The target is the protein translation factor SUI1 homolog, a member of a family that helps ribosomes select start codons. Its binding site spans helices and adjoining loops, mixing hydrophobic side chains with charged and polar ones.

Target sequence: MSDLDIQIPTAFDPFAEANAGDSGAAAGSKDYVHVRIQQRNGRKSLTTVQGLKKEFSYNKILKDLKKEFCCNGTVVQDPELGQVIQLQGDQRKNVSNFLVQAGIVKKEHIKIHGF

Starting nanobody (VHH): QVQLVESGGGMVQPGGSLRLSCAASGFTLDDYSMSWVRRAPGKGPEWVSTINKYAGRTSYADSVKGRFTISRDNAKNTLYLQMNSLKPEDTALYYCTAETFSLRLGSPYYPLYWGQGTQVTVSS

Backbone model:
């Protein structure tokens, strides 16, 4: 049915360059995004993501993280750190892989901390 | 009932301008990375421009950089491509696409929805 419509073949991937990540890390530091685990007495752990550039829509990133990993989360404002993404549970590996694969941050610009 | 409908194509002289529109229905285009792709006669598809969902940043193929501008109007749920200083080599069928993201795929971004295309012809 698509022989009359000009369809992009599946072997063609023009979007690899279009969505390839730049450094999503904040300028002026060592350009790192920091992914940490925060343990809490009597509560579930939290994963935090710090250092994403201000230009990113943190709410869109959070929405997709929650969808991909079926977890709760929120964006909090920190006077010194700016916006910080919090995810319930130990999502460090998951969120780091997401940020790289979505083209938000390059792998070499993510630091995973803790434990 | 997702639909993307391109319009605004036509015949134009070299050096002229056109503005393409891509109206989306059945989904909110702001939730997707949106792209323009073109296919010249007898050639394979060529990526033209993308507006990224997470940052709203725009990117362009080198062949159109400085001449084309991608933008969107969320109130009208419409994507635009302003094309200036058109050249005969810009002649093509232009499509808009909505890209989806999934970690389960080998290529995390891929075009999920396509329009029918609008023809741009640049000739003297």
């Amino acid at each position: 049915m698509s022989d009359l419509d000009i369809q992009i073949p599946t072997a063609f991937d023009p979007f690899a360059e279009a969505n390839a990540g730049d450094s999503g890390a904040a300028a002026g530091s060592k350009d790192y995004v920091h992914v940490r685990i925060q343990q809490r007495n009597g509560r579930k752990s939290l994963t935090t993501v710090q250092g994403l550039k201000k230009e990113f829509s943190y709410n869109k990133i959070l929405k997709d993280l929650k969808k991909e990993f079926c977890c709760n989360g929120t964006v909090v404002q920190d006077p010194e750190l700016g916006q910080v993404i919090q995810l319930q549970g130990d999502q460090r590996k998951n969120v780091s892989n997401f940020l790289v694969q979505a083209g938000i941050v390059k792998k070499e610009h993510i630091k995973i901390h803790g434990f | 009932q997702v639909q993307l409908v391109e319009s605004g194509g036509g015949m134009v002289q070299p050096g002229g301008s056109l503005r393409l529109s891509c109206a989306a229905s059945g989904f909110t285009l702001d939730d997707y990375s949106m792209s323009w792709v073109r296919r010249a006669p007898g050639k394979g598809p060529e990526w033209v421009s993308t507006i990224n969902k997470y940052a709203g940043r725009t990117s362009y193929a080198d062949s159109v950089k400085g001449r084309f501008t991608i933008s969107r109007d969320n109130a009208k749920n419409t994507l635009y491509l302003q094309m200036n200083s058109l050249k005969p080599e810009d002649t093509a069928l232009y499509y808009c696409t909505a890209e989806t993201f999934s970690l389960r795929l080998g290529s995390p971004y891929y075009p999920l929805y396509w329009g029918q295309g609008t023809q741009v012809t640049v000739s003297s």

Residues are numbered sequentially along each chain, not by an antibody scheme. All structures and binding outcomes here are computed, and only experiments could confirm them.

Problem: The starting nanobody is the first baseline. What does Ser33→Asn do in its CDR1?

Solution: The variant ranks lower. Ser33 only grazes target Asn19, and with asparagine the binder cannot be placed reliably. Room for a larger side chain may be limited, though so faint a contact explains little.

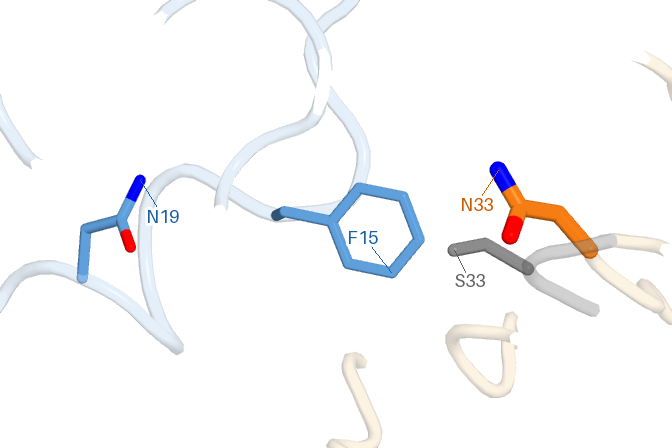
Ser33→Asn near target Phe15 and Asn19, with the old side chain gray, the new one orange and target residues blue. Throughout, dashed lines are the polar contacts of just the one model drawn; some don't hold up in repeat predictions, and the text doesn't count them.

Problem: How does Lys53→Tyr in CDR2 fare?

Solution: It is a far poorer predicted binder. The binder's Lys53 forms a salt bridge with target Asp64 and a backbone hydrogen bond to target Lys60. The variant's pose is uncertain, but neutral tyrosine cannot keep the salt bridge, a likely reason for the loss.

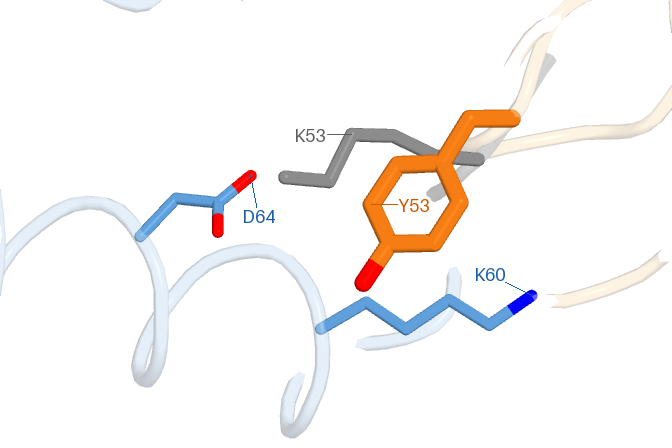
Lys53→Tyr beside target Lys60 and Asp64.

Problem: What follows from Ser102→Lys in CDR3?

Solution: A large predicted loss follows. Ser102 lightly touches target Glu68, so lysine might seem to offer a salt bridge, yet no dependable pose emerges. The contacts leave this result unexplained.

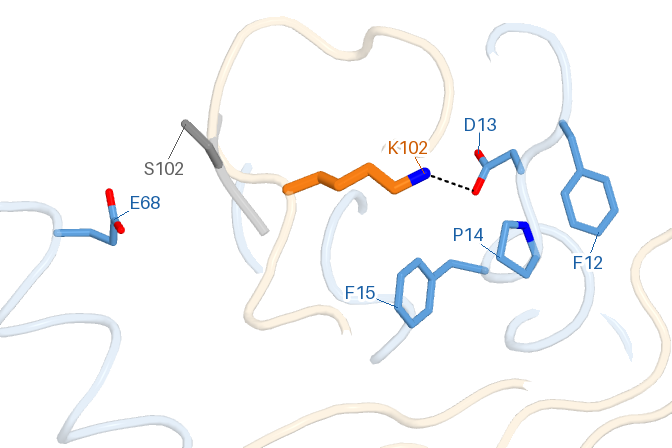
Ser102→Lys with target Phe12, Asp13, Phe15 and Glu68.

Problem: Does Pro108→Thr in CDR3 change the ranking?

Solution: It ranks about the same and is not kept. Proline rests against target Gln101, whereas threonine just reaches target Thr10 in a shifted pose. Framework Pro45 trades target Ile8 and Pro9 for Ile6, and framework Trp114 leaves Ile8. These particular contacts appear dispensable.

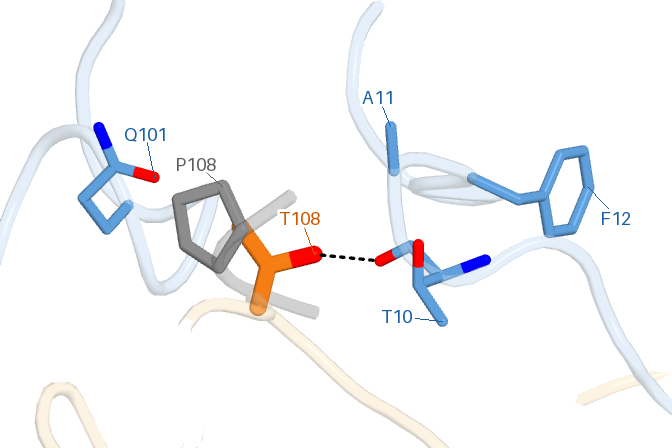
Pro108→Thr with target Thr10, Phe12 and Gln101.

Problem: What is the effect of Asp30→Leu in CDR1?

Solution: It is predicted to destabilize the complex greatly. Asp30 holds target Lys60 through a salt bridge and a backbone hydrogen bond, while the variant has no clear placement. Leucine is similar in size but uncharged, which suggests that the charge pairing matters.

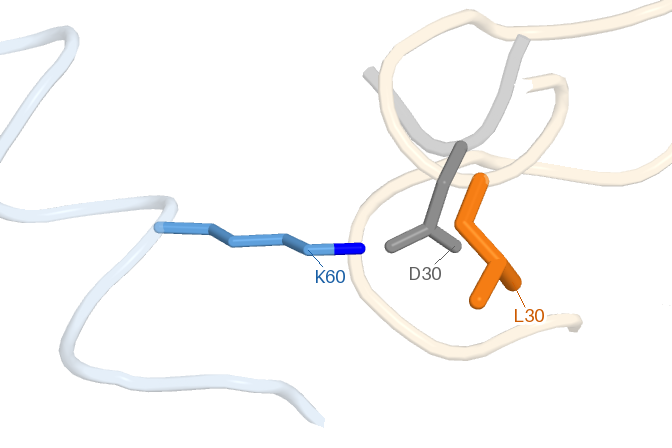
Asp30→Leu beside target Lys60.

Problem: Where does Tyr54→Asn in CDR2 rank?

Solution: It ranks far lower. Tyr54 lies against target Phe56, Lys60, Ile61, Asp64 and Ile104, hydrogen-bonds to Asp64, and pairs backbone to backbone with target Ser57. The variant cannot be positioned with confidence, probably because asparagine is too small and polar to replace the ring.

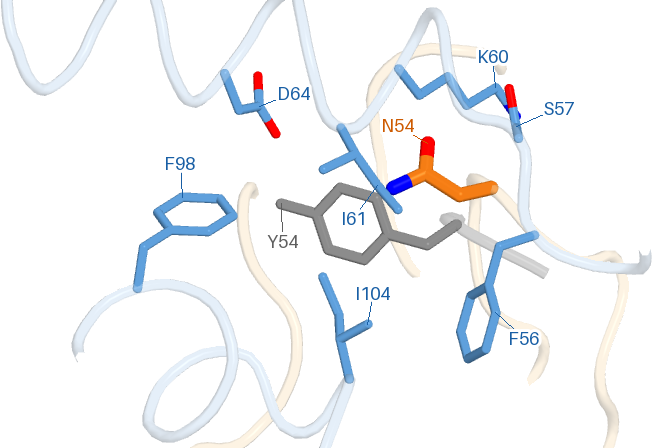
Tyr54→Asn laid onto the earlier pose, among target Phe56, Lys60, Ile61, Asp64 and Ile104.

Problem: What happens with Tyr109→Thr in CDR3?

Solution: The result is a predicted loss. Tyr109 contacts target Asn19 and Ala102 and hydrogen-bonds to the latter's backbone. Threonine may be too short to do the same, although its placement is unresolved.

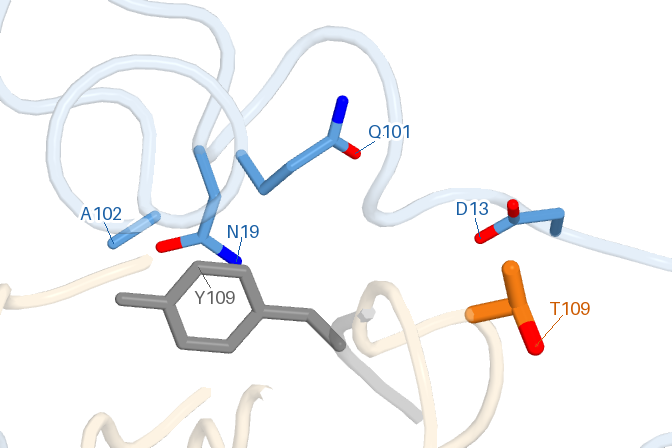
Tyr109→Thr laid onto the earlier pose, with target Asn19, Gln101 and Ala102.

Problem: How does Phe101→Gln in CDR3 compare with the baseline?

Solution: This is a much poorer predicted binder. Phe101 sits against target Phe98, Gln101 and Ala102, a helical surface suited to a flat, nonpolar ring. Flexible, polar glutamine presumably covers it poorly, and no trustworthy pose results.

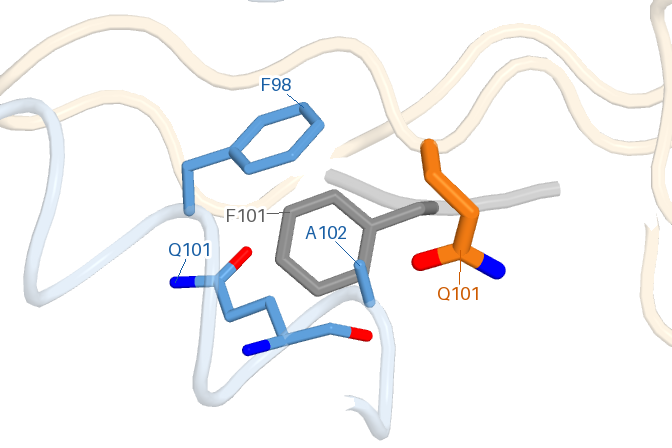
Phe101→Gln facing target Phe98, Gln101 and Ala102.

Problem: Back in CDR2, what does Tyr54→Thr do?

Solution: It brings a large predicted loss. As with asparagine, the binding arrangement becomes uncertain. Both edits suggest that a small side chain, even one able to hydrogen-bond, cannot fill tyrosine's place among target Phe56, Ile61 and Ile104.

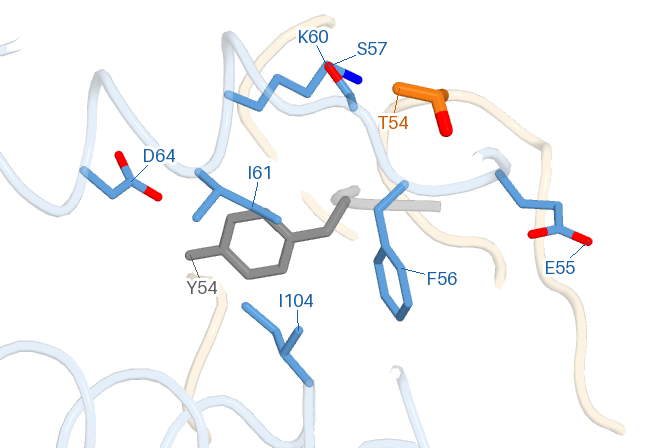
Tyr54→Thr laid onto the earlier pose, among target Phe56, Ile61, Asp64 and Ile104.

Problem: How does Ser33→Thr in CDR1 turn out?

Solution: It is a poorer predicted binder. Threonine keeps serine's hydroxyl and adds a methyl group, yet the variant has no reliable pose. Together with asparagine, this hints that small size matters more here than the marginal contact with target Asn19.

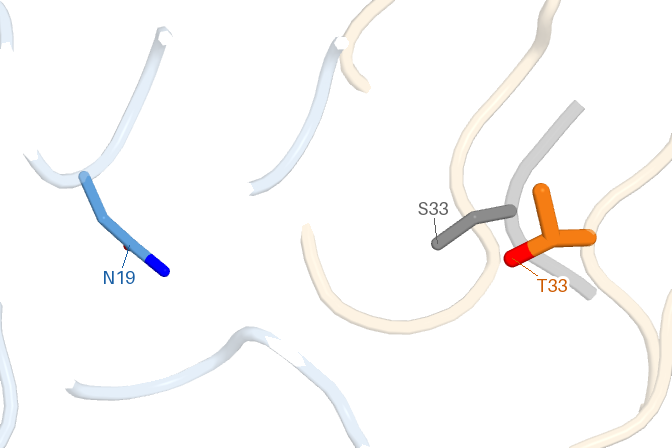
Ser33→Thr near target Asn19.

Problem: What comes of reversing a CDR2 charge with Arg57→Asp?

Solution: The variant ranks far lower. Arg57 forms salt bridges with target Asp22 and Glu55, though it also lies near the positive target Lys53. Aspartate would plausibly be repelled by both acids, but the pose is too uncertain to show this.

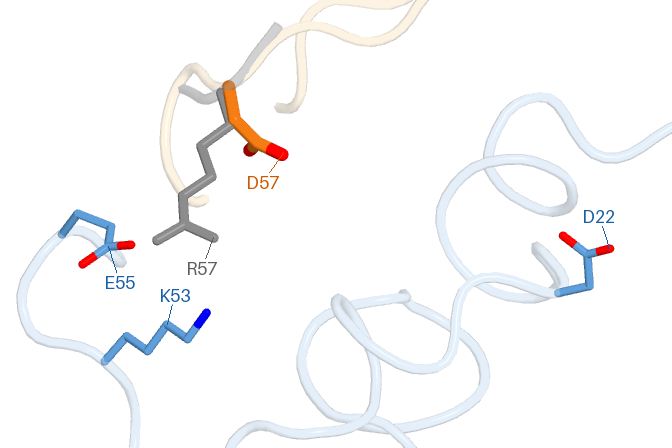
Arg57→Asp with target Asp22, Lys53 and Glu55.

Problem: What does Ala55→Thr do in CDR2?

Solution: It gives a large predicted gain and becomes the baseline. Alanine touches target Phe56, while threonine reaches target Ile104 as well. Binder Asn52 gains a hydrogen bond to the backbone of target Ala102, which binder Tyr54 now also contacts, and framework Pro45 swaps target Pro9 for Ile6. The branched side chain seems to fill a hydrophobic gap and seat CDR2 more snugly.

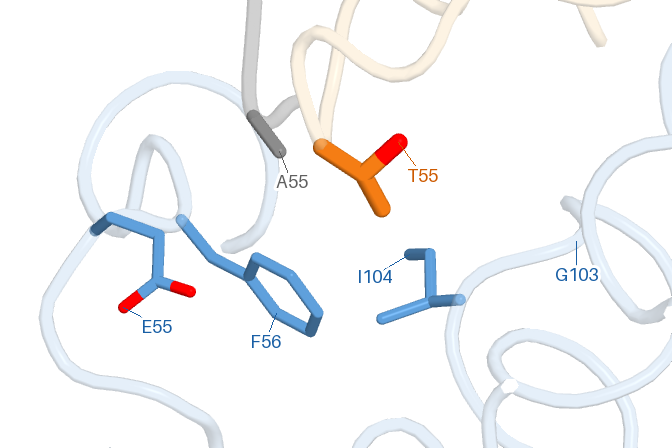
Ala55→Thr beside target Phe56, Gly103 and Ile104.

Problem: With Thr55 carried forward, how does Leu103→Gly in CDR3 fare?

Solution: It is predicted to destabilize the complex. In this baseline, Leu103 leans on target Phe69 and Gln101, and its backbone hydrogen-bonds to target Glu68. Glycine keeps only the hydrogen bond. A gained contact between binder Glu99 and target Phe15 apparently cannot offset the lost packing and added flexibility.

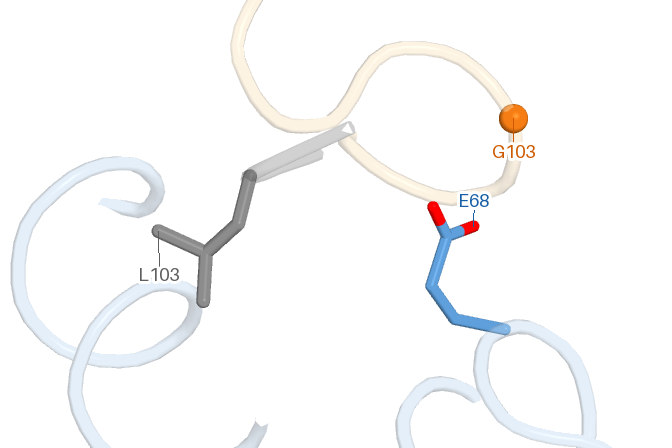
Leu103→Gly near target Glu68, with the old binder laid onto the new pose.

Problem: Where does Ser102→Arg in CDR3 rank?

Solution: It ranks about level, so serine stays. Ser102 now hydrogen-bonds to target Glu68, which arginine only brushes. Small changes elsewhere may cancel out: binder Val37 and Lys53 gain packing with target Phe12 and Lys60, respectively, while binder Leu103 loses target Gln101. Lysine fared much worse here, but on the earlier baseline, so no simple charge rule follows.

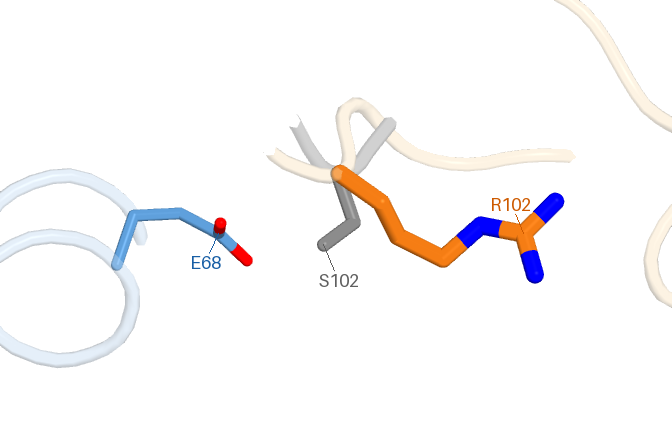
Ser102→Arg beside target Glu68.

Problem: What is the effect of Tyr109→His in CDR3?

Solution: It is a better predicted binder and becomes the baseline. In the Thr55 design, Tyr109 lies against target Ile8 and Pro14 instead of its original partners. Histidine contacts target Ala102 and hydrogen-bonds to the backbone of target Gln101, although binder Thr50 loses target Pro14 and binder Leu103 loses target Phe69. A compact polar ring may suit this helix end better than tyrosine, while offering reach that threonine lacks.

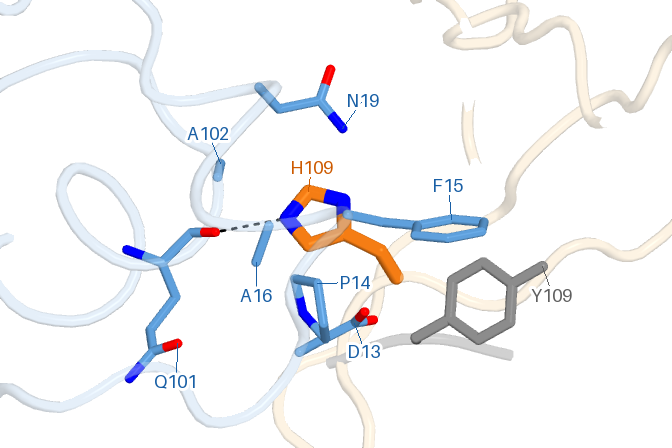
Tyr109→His with target Pro14, Asn19, Gln101 and Ala102.

Problem: With His109 carried forward, what does Thr55→Ser do in CDR2?

Solution: It ranks far lower, so threonine stays. Serine keeps the contact with target Phe56 but loses Ile104, while binder Leu103 regains target Phe69. Since serine retains a hydroxyl yet, like alanine, misses Ile104, threonine's extra methyl group is the likely source of its advantage.

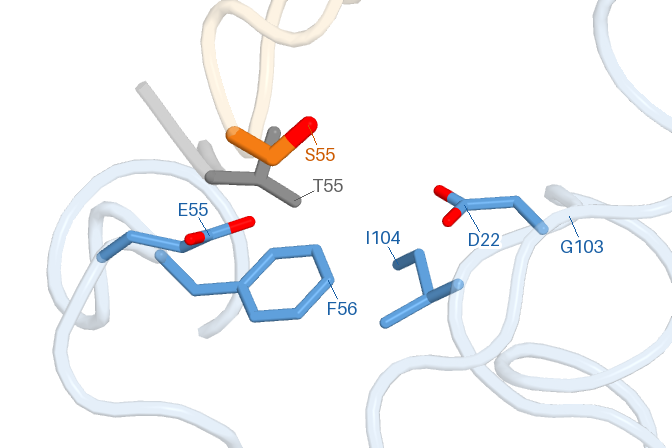
Thr55→Ser beside target Phe56, Gly103 and Ile104.

The best design is Ala55→Thr/Tyr109→His, which ranks far higher than the starting nanobody and has a confidently predicted interface.

Final sequence: QVQLVESGGGMVQPGGSLRLSCAASGFTLDDYSMSWVRRAPGKGPEWVSTINKYTGRTSYADSVKGRFTISRDNAKNTLYLQMNSLKPEDTALYYCTAETFSLRLGSPHYPLYWGQGTQVTVSS

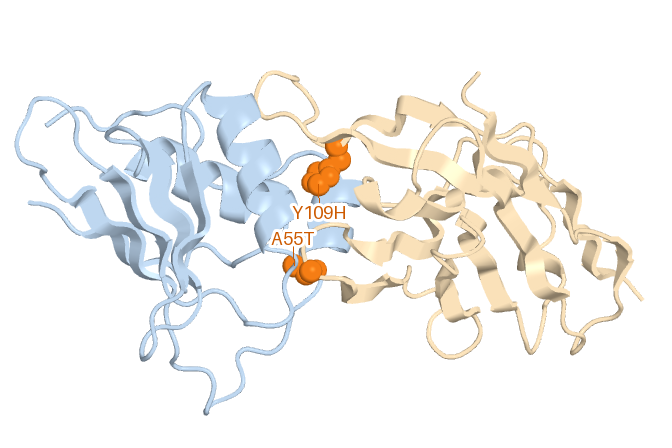
The whole final complex, with the target pale blue, the binder pale orange and the Ala55→Thr/Tyr109→His side chains as orange spheres.

The predictions favor a binder anchored through CDR2. It needs a large aromatic side chain at position 54, lying among target Lys60, Ile61, Asp64, Phe98, Ala102 and Ile104, and threonine at 55 to span target Phe56 and Ile104. Complementary charges flank this core, with binder Asp30 meeting target Lys60 and binder Lys53 meeting target Asp64. In CDR3, hydrophobic Phe101 and Leu103 cover the target helix around Phe98 and Gln101, while binder His109 and Asn52 hydrogen-bond to the backbone at that helix's end.

The predictions disfavor removing those charges, putting small polar residues at binder position 54, trimming Thr55 or Leu103, replacing the rings at 101 or 109 with non-aromatic polar side chains, and enlarging Ser33. Arginine is preferred to aspartate at binder position 57, although its salt bridges are absent from the final model. At binder position 102, serine suffices: a positive charge near target Glu68 brings no predicted gain.